Q: The target is a bacterial ferredoxin: MAYVVTEACIDLLDKACTEECPVDCIYEGARMMYINPDECVDCGKCMPACPNDAIFWEHKIPEEQKHFVDIAVDFCEDADASGGAEDLGPVGHDHPSIDEVAKK

The starting minibinder is: SDHNALREIRDTFKNILVSMPLESPIKRRIWKEMRRIFAEFKKIYRKFFREGRLSRRERRLLRRYRRILAIVIRILKLLQ

Structure prediction before any mutation:
């Protein structure tokens, strides 16, 4: 189980959530942040830190946004987004599904 | 039970990692060494959440994780 970044983060990229993560597992894509669900320790500190209310616990995500669970898994696997977001830095791309979202 | 063992291990990882300052050299060393094992554990926990049971191999892995965590906790107490 993990926390998940959802649609409200797209094109806003506030990044306040990264300051609260005790294991530095919130990775920067091009248009949104991604939490690595294999590294997330379920502390929940990132959720109130997000000014755009983009972050939910996996089992509390609105039904229409539940696909962001799989998006986080797929992105972190494809980008090899693990081991610490600060050291990795911006990945430079997003999950393909995010590319289909109109720019704001 | 399998669920109780999973909860115990999850809570132990969380307590170790949340209780130390982010800038702590010992936290960074512990997380670096433990990250892969935690990822394996999370996959086992997700499988249990979906299927309601663990294999014999997965139960052996949980026992190994518990032993490793006990050693880490003992080391942290000696450093206090």
């Amino acid at each position: 189980m993990a926390y998940v970044v959802t649609e409200a983060c797209i094109d806003l990229l506030d990044k306040a959530c990264t300051e609260e993560c005790p294991v530095d597992c919130i990775y920067e894509g091009a248009r949104m942040m991604y939490i690595n669900p294999d590294e997330c320790v379920d502390c929940g500190k990132c959720m109130p830190a997000c000014p755009n209310d983009a972050i939910f616990w996996e089992h509390k995500i609105p039904e229409e946004q539940k696909h962001f669970v799989d998006i986080a898994v797929d992105f972190c696997e494809d980008a090899d987004a693990s081991g610490g977001a600060e050291d990795l830095g911006p990945v430079g791309h997003d999950h393909p599904s995010i590319d289909e979202v109109a720019k704001k | 039970s399998d669920h109780n063992a999973l909860r115990e291990i999850r809570d132990t990882f969380k307590n170790i990692l949340v209780s130390m300052p982010l800038e702590s050299p010992i936290k960074r060393r512990i997380w670096k060494e433990m990250r892969r094992i935690f990822a394996e554990f999370k996959k086992i926990y997700r499988k249990f959440f979906r299927e309601g049971r663990l294999s014999r191999r997965e139960r052996r892995l949980l026992r190994r994780y518990r032993r490793i965590l006990a050693i880490v906790i003992r080391i942290l107490k000696l450093l206090q």

A: All structures and binding outcomes here are predictions from modeled complexes, not measurements.

Q: F49M in the binder would impair recognition of the target. True?

A: Not true; predicted recognition improves greatly. The starting binder has no reliable placement, whereas this design docks with Met49, on helix 2, against the target's Met1. A flexible side chain may fit there better than a rigid ring. This becomes the parent sequence.

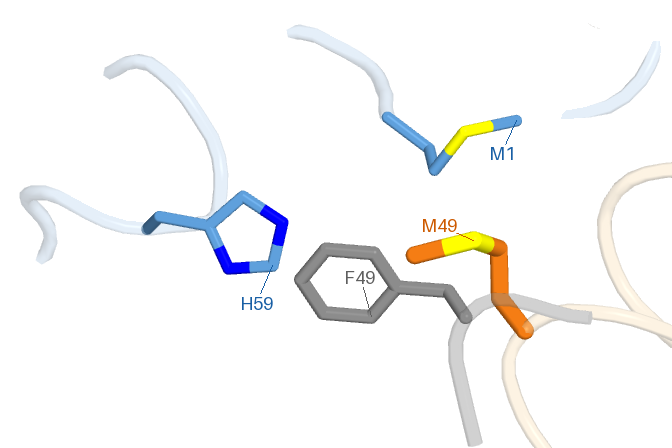
F49M near target Met1 and His59, with the old side chain gray, the new one orange and target residues blue. Dashes in these pictures mark polar contacts in a single prediction; the text goes by what most predictions agree on, which may be fewer bonds.

Q: Can you tell me whether R35F damages the interface?

A: Yes, binding likely suffers badly. In the parent sequence, Arg35 on helix 2 rests against target Val23 and hydrogen-bonds to the backbones of Val23 and Gly83. Phenylalanine cannot donate those bonds, which may be why no convincing complex forms. Arg35 stays.

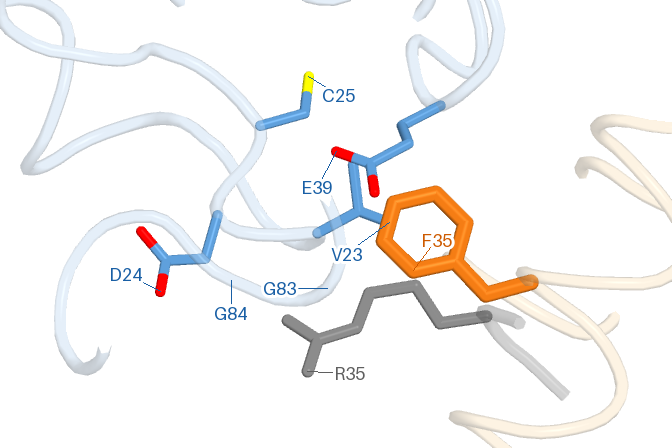
R35F with target Val23, Asp24 and Gly83.

Q: In what direction, if any, would L17W/R35Y move binding?

A: Downward, by prediction, so neither is kept. Trp17 on helix 1 meets target Val23 as leucine does. Tyr35 lies against target Ser82 and Gly83 but lacks arginine's backbone bonds. That loss is a plausible cause, though other contacts shift too, including a new salt bridge from binder Arg28 to target Glu86.

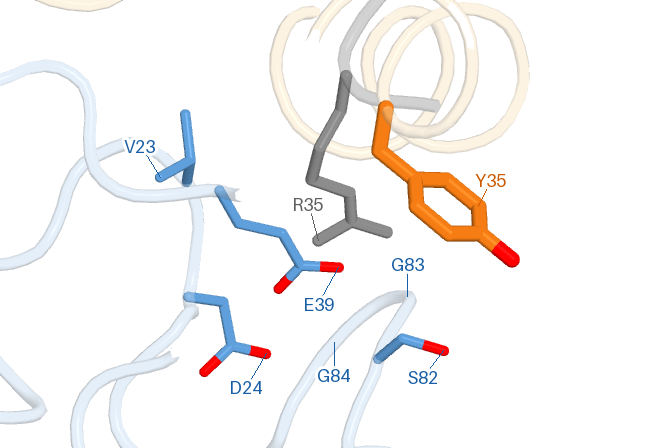
R35Y with target Val23, Ser82 and Gly83.

Q: V18F/Y45M would impair recognition. Is that true?

A: True, modeled recognition is severely impaired. Binder Val18 normally sits against target Pro22, and binder Tyr45 against target Met1; this design has no dependable placement and is dropped. Crowding at 18 or losing the ring at 45 could be responsible.

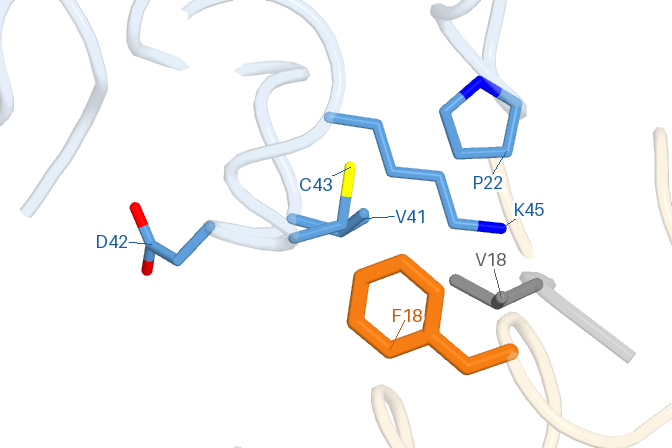
V18F with target Pro22, Val41 and Cys43.

Q: Does A39S damage the interface?

A: No, binding likely holds. Alanine and serine at this helix 2 position both just graze target Asp38 and Glu39, so the hydroxyl seems to add little. The parent sequence is unchanged.

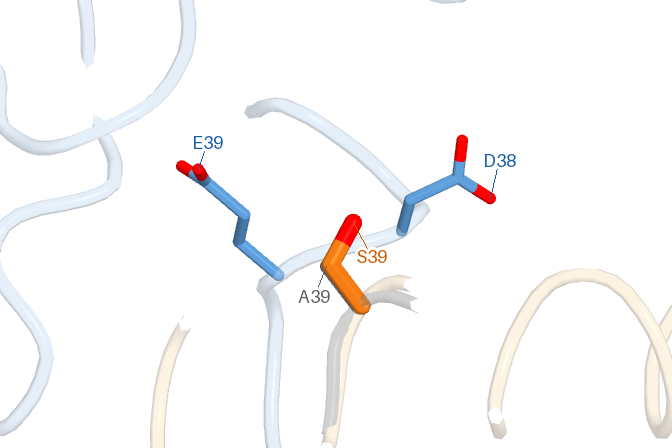
A39S with target Asp38 and Glu39.

Q: Which way, if any, would R35H/F38E move binding?

A: Sharply downward in the prediction, with no trustworthy docking, so both are discarded. Histidine is probably too short for Arg35's backbone bonds. Binder Phe38 lies against target Glu39 and Val41, where a glutamate could be repelled by nearby acids. Either mutation might be to blame.

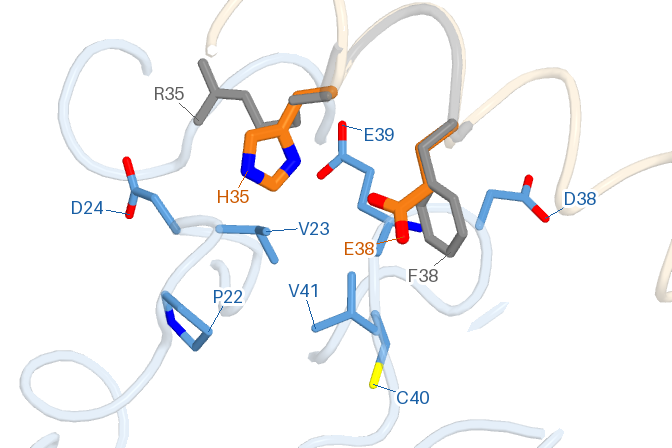
R35H/F38E laid onto the parent sequence's pose, with target Val23, Glu39 and Val41.

Q: R46M would weaken recognition. True?

A: True, recognition is expected to weaken. Arg46 on helix 2 contacts target Pro37 and forms a salt bridge with Asp38. Methionine only brushes target Met1, and binder Lys43 loses its own bridge to Asp38. Positive charge appears to suit this acidic spot, and Arg46 stays.

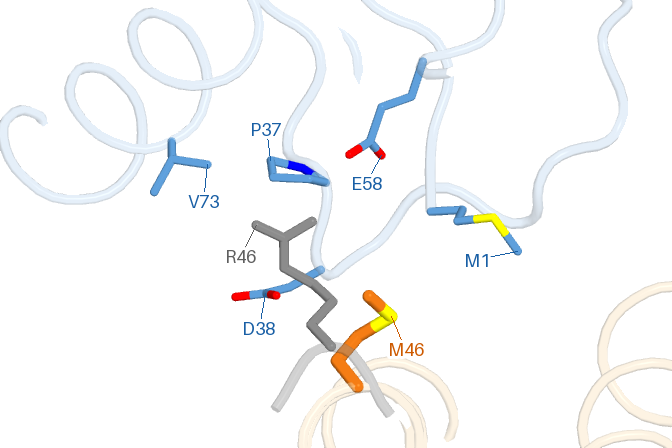
R46M with target Met1, Pro37 and Asp38.

Q: Could you say whether S19N/W31H harms the interface?

A: It likely benefits binding, and the pair joins the parent sequence. Binder position 19 has no lasting target contact either way. His31 keeps tryptophan's contact with target Val23 but loses its hydrogen bond to the Pro22 backbone. These contacts don't explain the gain.

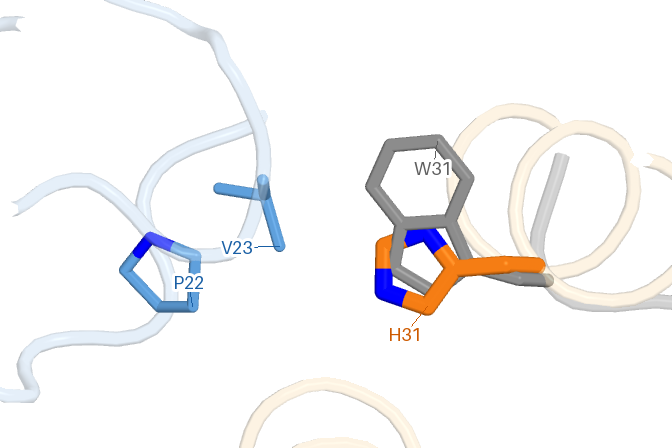
W31H with target Pro22 and Val23.

Q: Where, if anywhere, would F38R/Y45F take binding?

A: Far downward, by prediction, so neither is retained. Phe38's contacts with target Glu39 and Val41, and Tyr45's with Met1, give way to an uncertain placement. Position 38 may need a ring more than a complementary charge, but the missing Tyr45 hydroxyl could also matter.

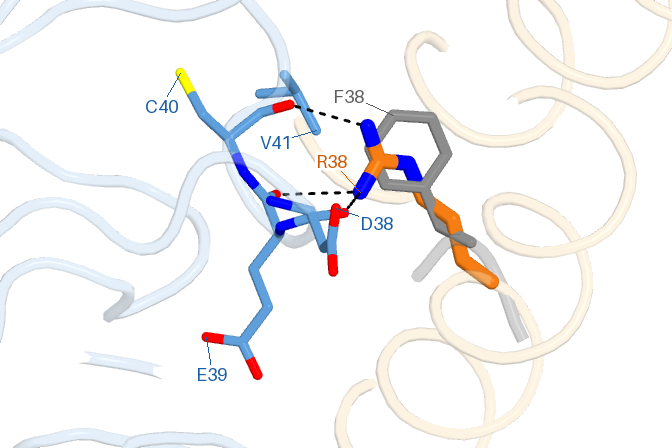
F38R with target Asp38, Glu39 and Val41.

Q: F38H/A39R would impair recognition. True?

A: Not true; computed recognition improves, and both are carried forward. His38 preserves the ring contact with target Glu39 and Val41. Where alanine touches only target Asp38, Arg39 also reaches Ser82 and forms a salt bridge with Glu39, although binder Lys43 loses its bridge to Asp38. Neither mutation can be credited alone.

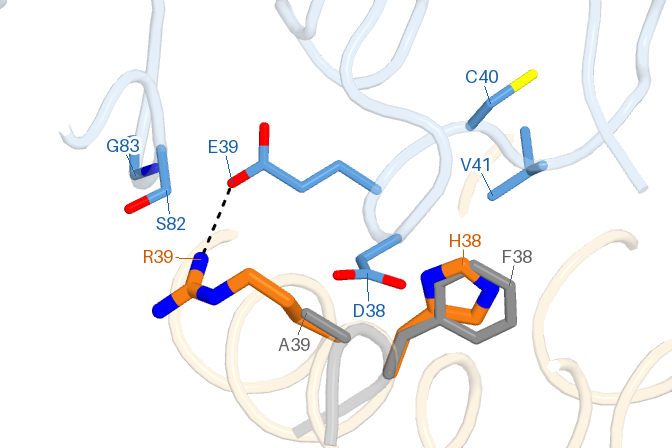
F38H/A39R with target Asp38, Glu39, Val41 and Ser82.

Q: Can you tell me whether H38N damages the interface?

A: Yes, binding likely suffers, so His38 stays. Asparagine hydrogen-bonds to the backbone of target Glu39 but gives up histidine's packing against Glu39 and Val41. The ring's surface seems worth more than that bond.

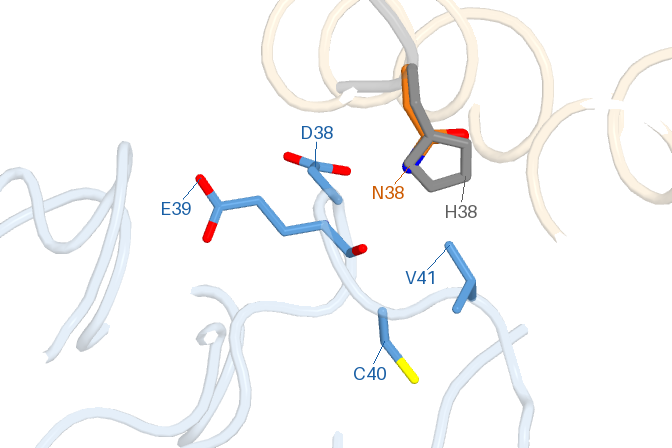
H38N with target Glu39, Cys40 and Val41.

Q: In what direction, if any, would I37A move binding?

A: Downward in the model, and Ile37 stays. Neither residue makes a persistent target contact, so the interface offers no direct explanation. Isoleucine might support helix 2 within the binder's own fold.

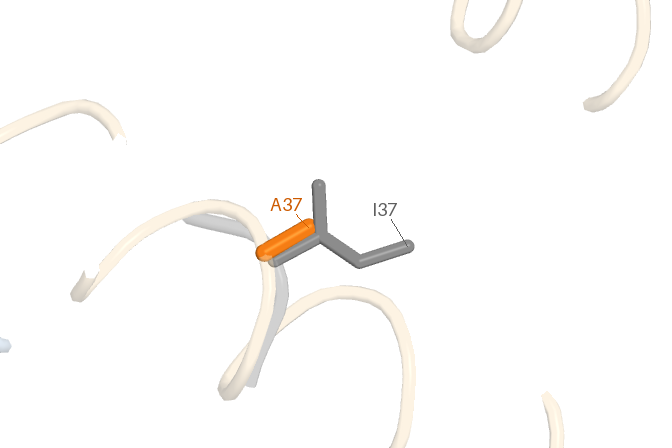
I37A, with no target residue close enough to be drawn.

Q: R10H would impair recognition. Is that so?

A: No; predicted recognition improves. Arg10 on helix 1 only skims target Met1 and Asp42, whereas His10 settles against Val41 and Asp42 and hydrogen-bonds to the latter. Binder Lys42 also gains a salt bridge with target Asp42. The compact ring probably fits this loop better, and it enters the parent sequence.

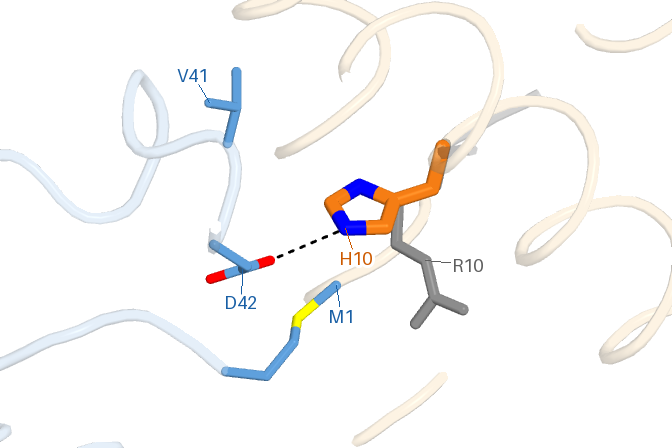
R10H with target Met1, Val41 and Asp42.

Q: Does V18T/R46M harm the interface?

A: Yes, binding likely declines, and the pair is set aside. Thr18 trades valine's several glancing contacts for a firmer one with target Lys45, while binder Lys14 loses hold of target Asp42 and Cys43. Met46 touches target Met1 but forfeits the Asp38 salt bridge. Since R46M alone is also unfavorable, threonine's effect is unclear.

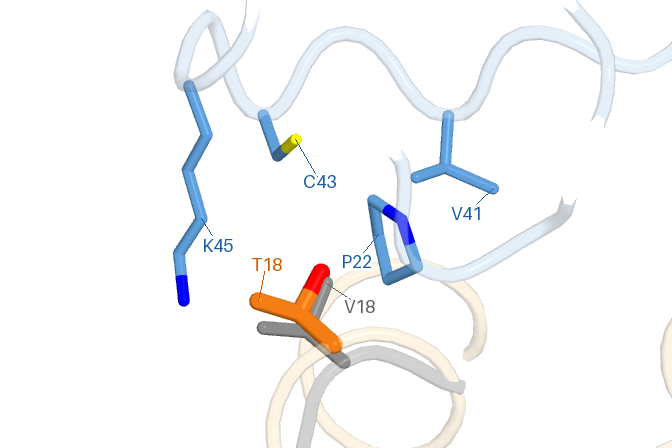
V18T with target Pro22, Val41, Cys43 and Lys45.

Q: Which way, if any, would R36K/R39S shift binding?

A: Predicted binding stays put, as does the parent sequence. Binder position 36 has no sustained target contact with either residue. Ser39 loses arginine's salt bridge to target Glu39 and hydrogen bond to Ser82, suggesting these are dispensable, though a new bond from binder His31 to the target's Pro22 backbone may compensate.

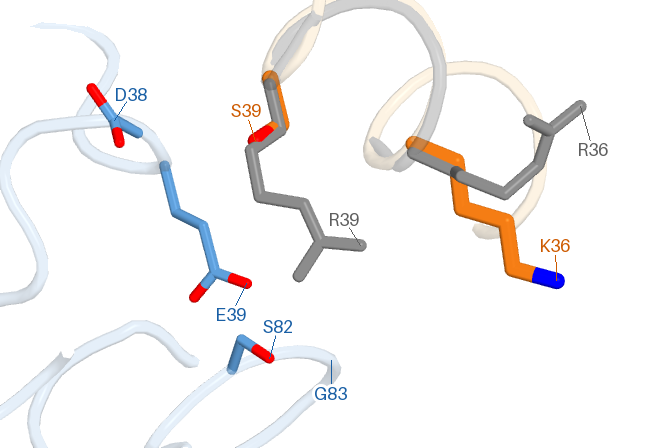
R36K/R39S with target Asp38, Glu39 and Ser82.

Q: H38Y would impair recognition. True?

A: Not true; modeled recognition stays about steady. Tyr38 keeps the contacts with target Glu39 and Val41 and adds packing and a backbone hydrogen bond at Cys40. Binder Lys42 loses its salt bridge to target Asp42, perhaps offsetting that gain. His38 remains.

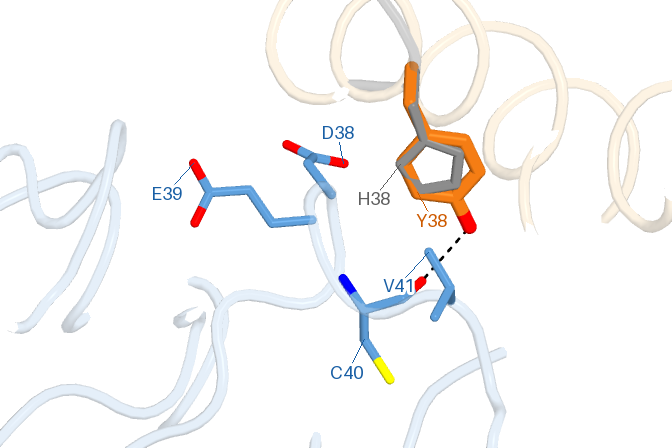
H38Y with target Glu39, Cys40 and Val41.

Q: Which design comes out best overall?

A: The one carrying R10H/S19N/W31H/F38H/A39R/F49M, which has a confidently modeled interface and is predicted to bind far better than the start: SDHNALREIHDTFKNILVNMPLESPIKRRIHKEMRRIHREFKKIYRKFMREGRLSRRERRLLRRYRRILAIVIRILKLLQ

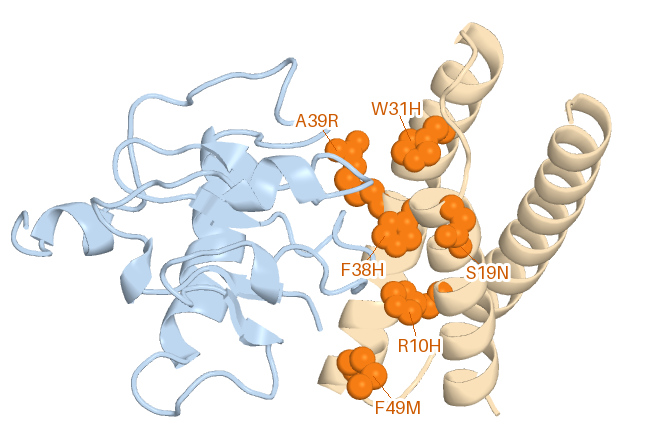
The whole final complex, with the target pale blue, the binder pale orange and side chains that differ from the start as orange spheres.

Q: What does this target want from a binder?

A: The predictions favor positive side chains and rings facing its acidic loops. On helix 2, they favor Arg35 bonding to the target's Val23 backbone and Arg46 pairing with target Asp38. Position 38 does best with a ring against target Glu39 and Val41, whether histidine, phenylalanine or tyrosine. On helix 1, histidine is preferred to arginine at 10, beside target Val41 and Asp42. Methionine is strongly preferred to phenylalanine at 49, although it is not among the final design's main contacts, and Asn19 with His31 helps for unclear reasons.

Binder Lys14, Lys42 and Lys43 also carry the modeled interface, with Lys42 bonding to the backbones of target Met1, Pro37 and Cys40, but none is varied. Binder Leu17 and Tyr45 cover target Val23 and Met1, and change only alongside other mutations. Position 39 appears tolerant.

The predictions argue against replacing Arg35 with a ring, removing the charge at 46, giving up the ring at 38, or shrinking Ile37 to alanine, even though it makes no steady contact with the target.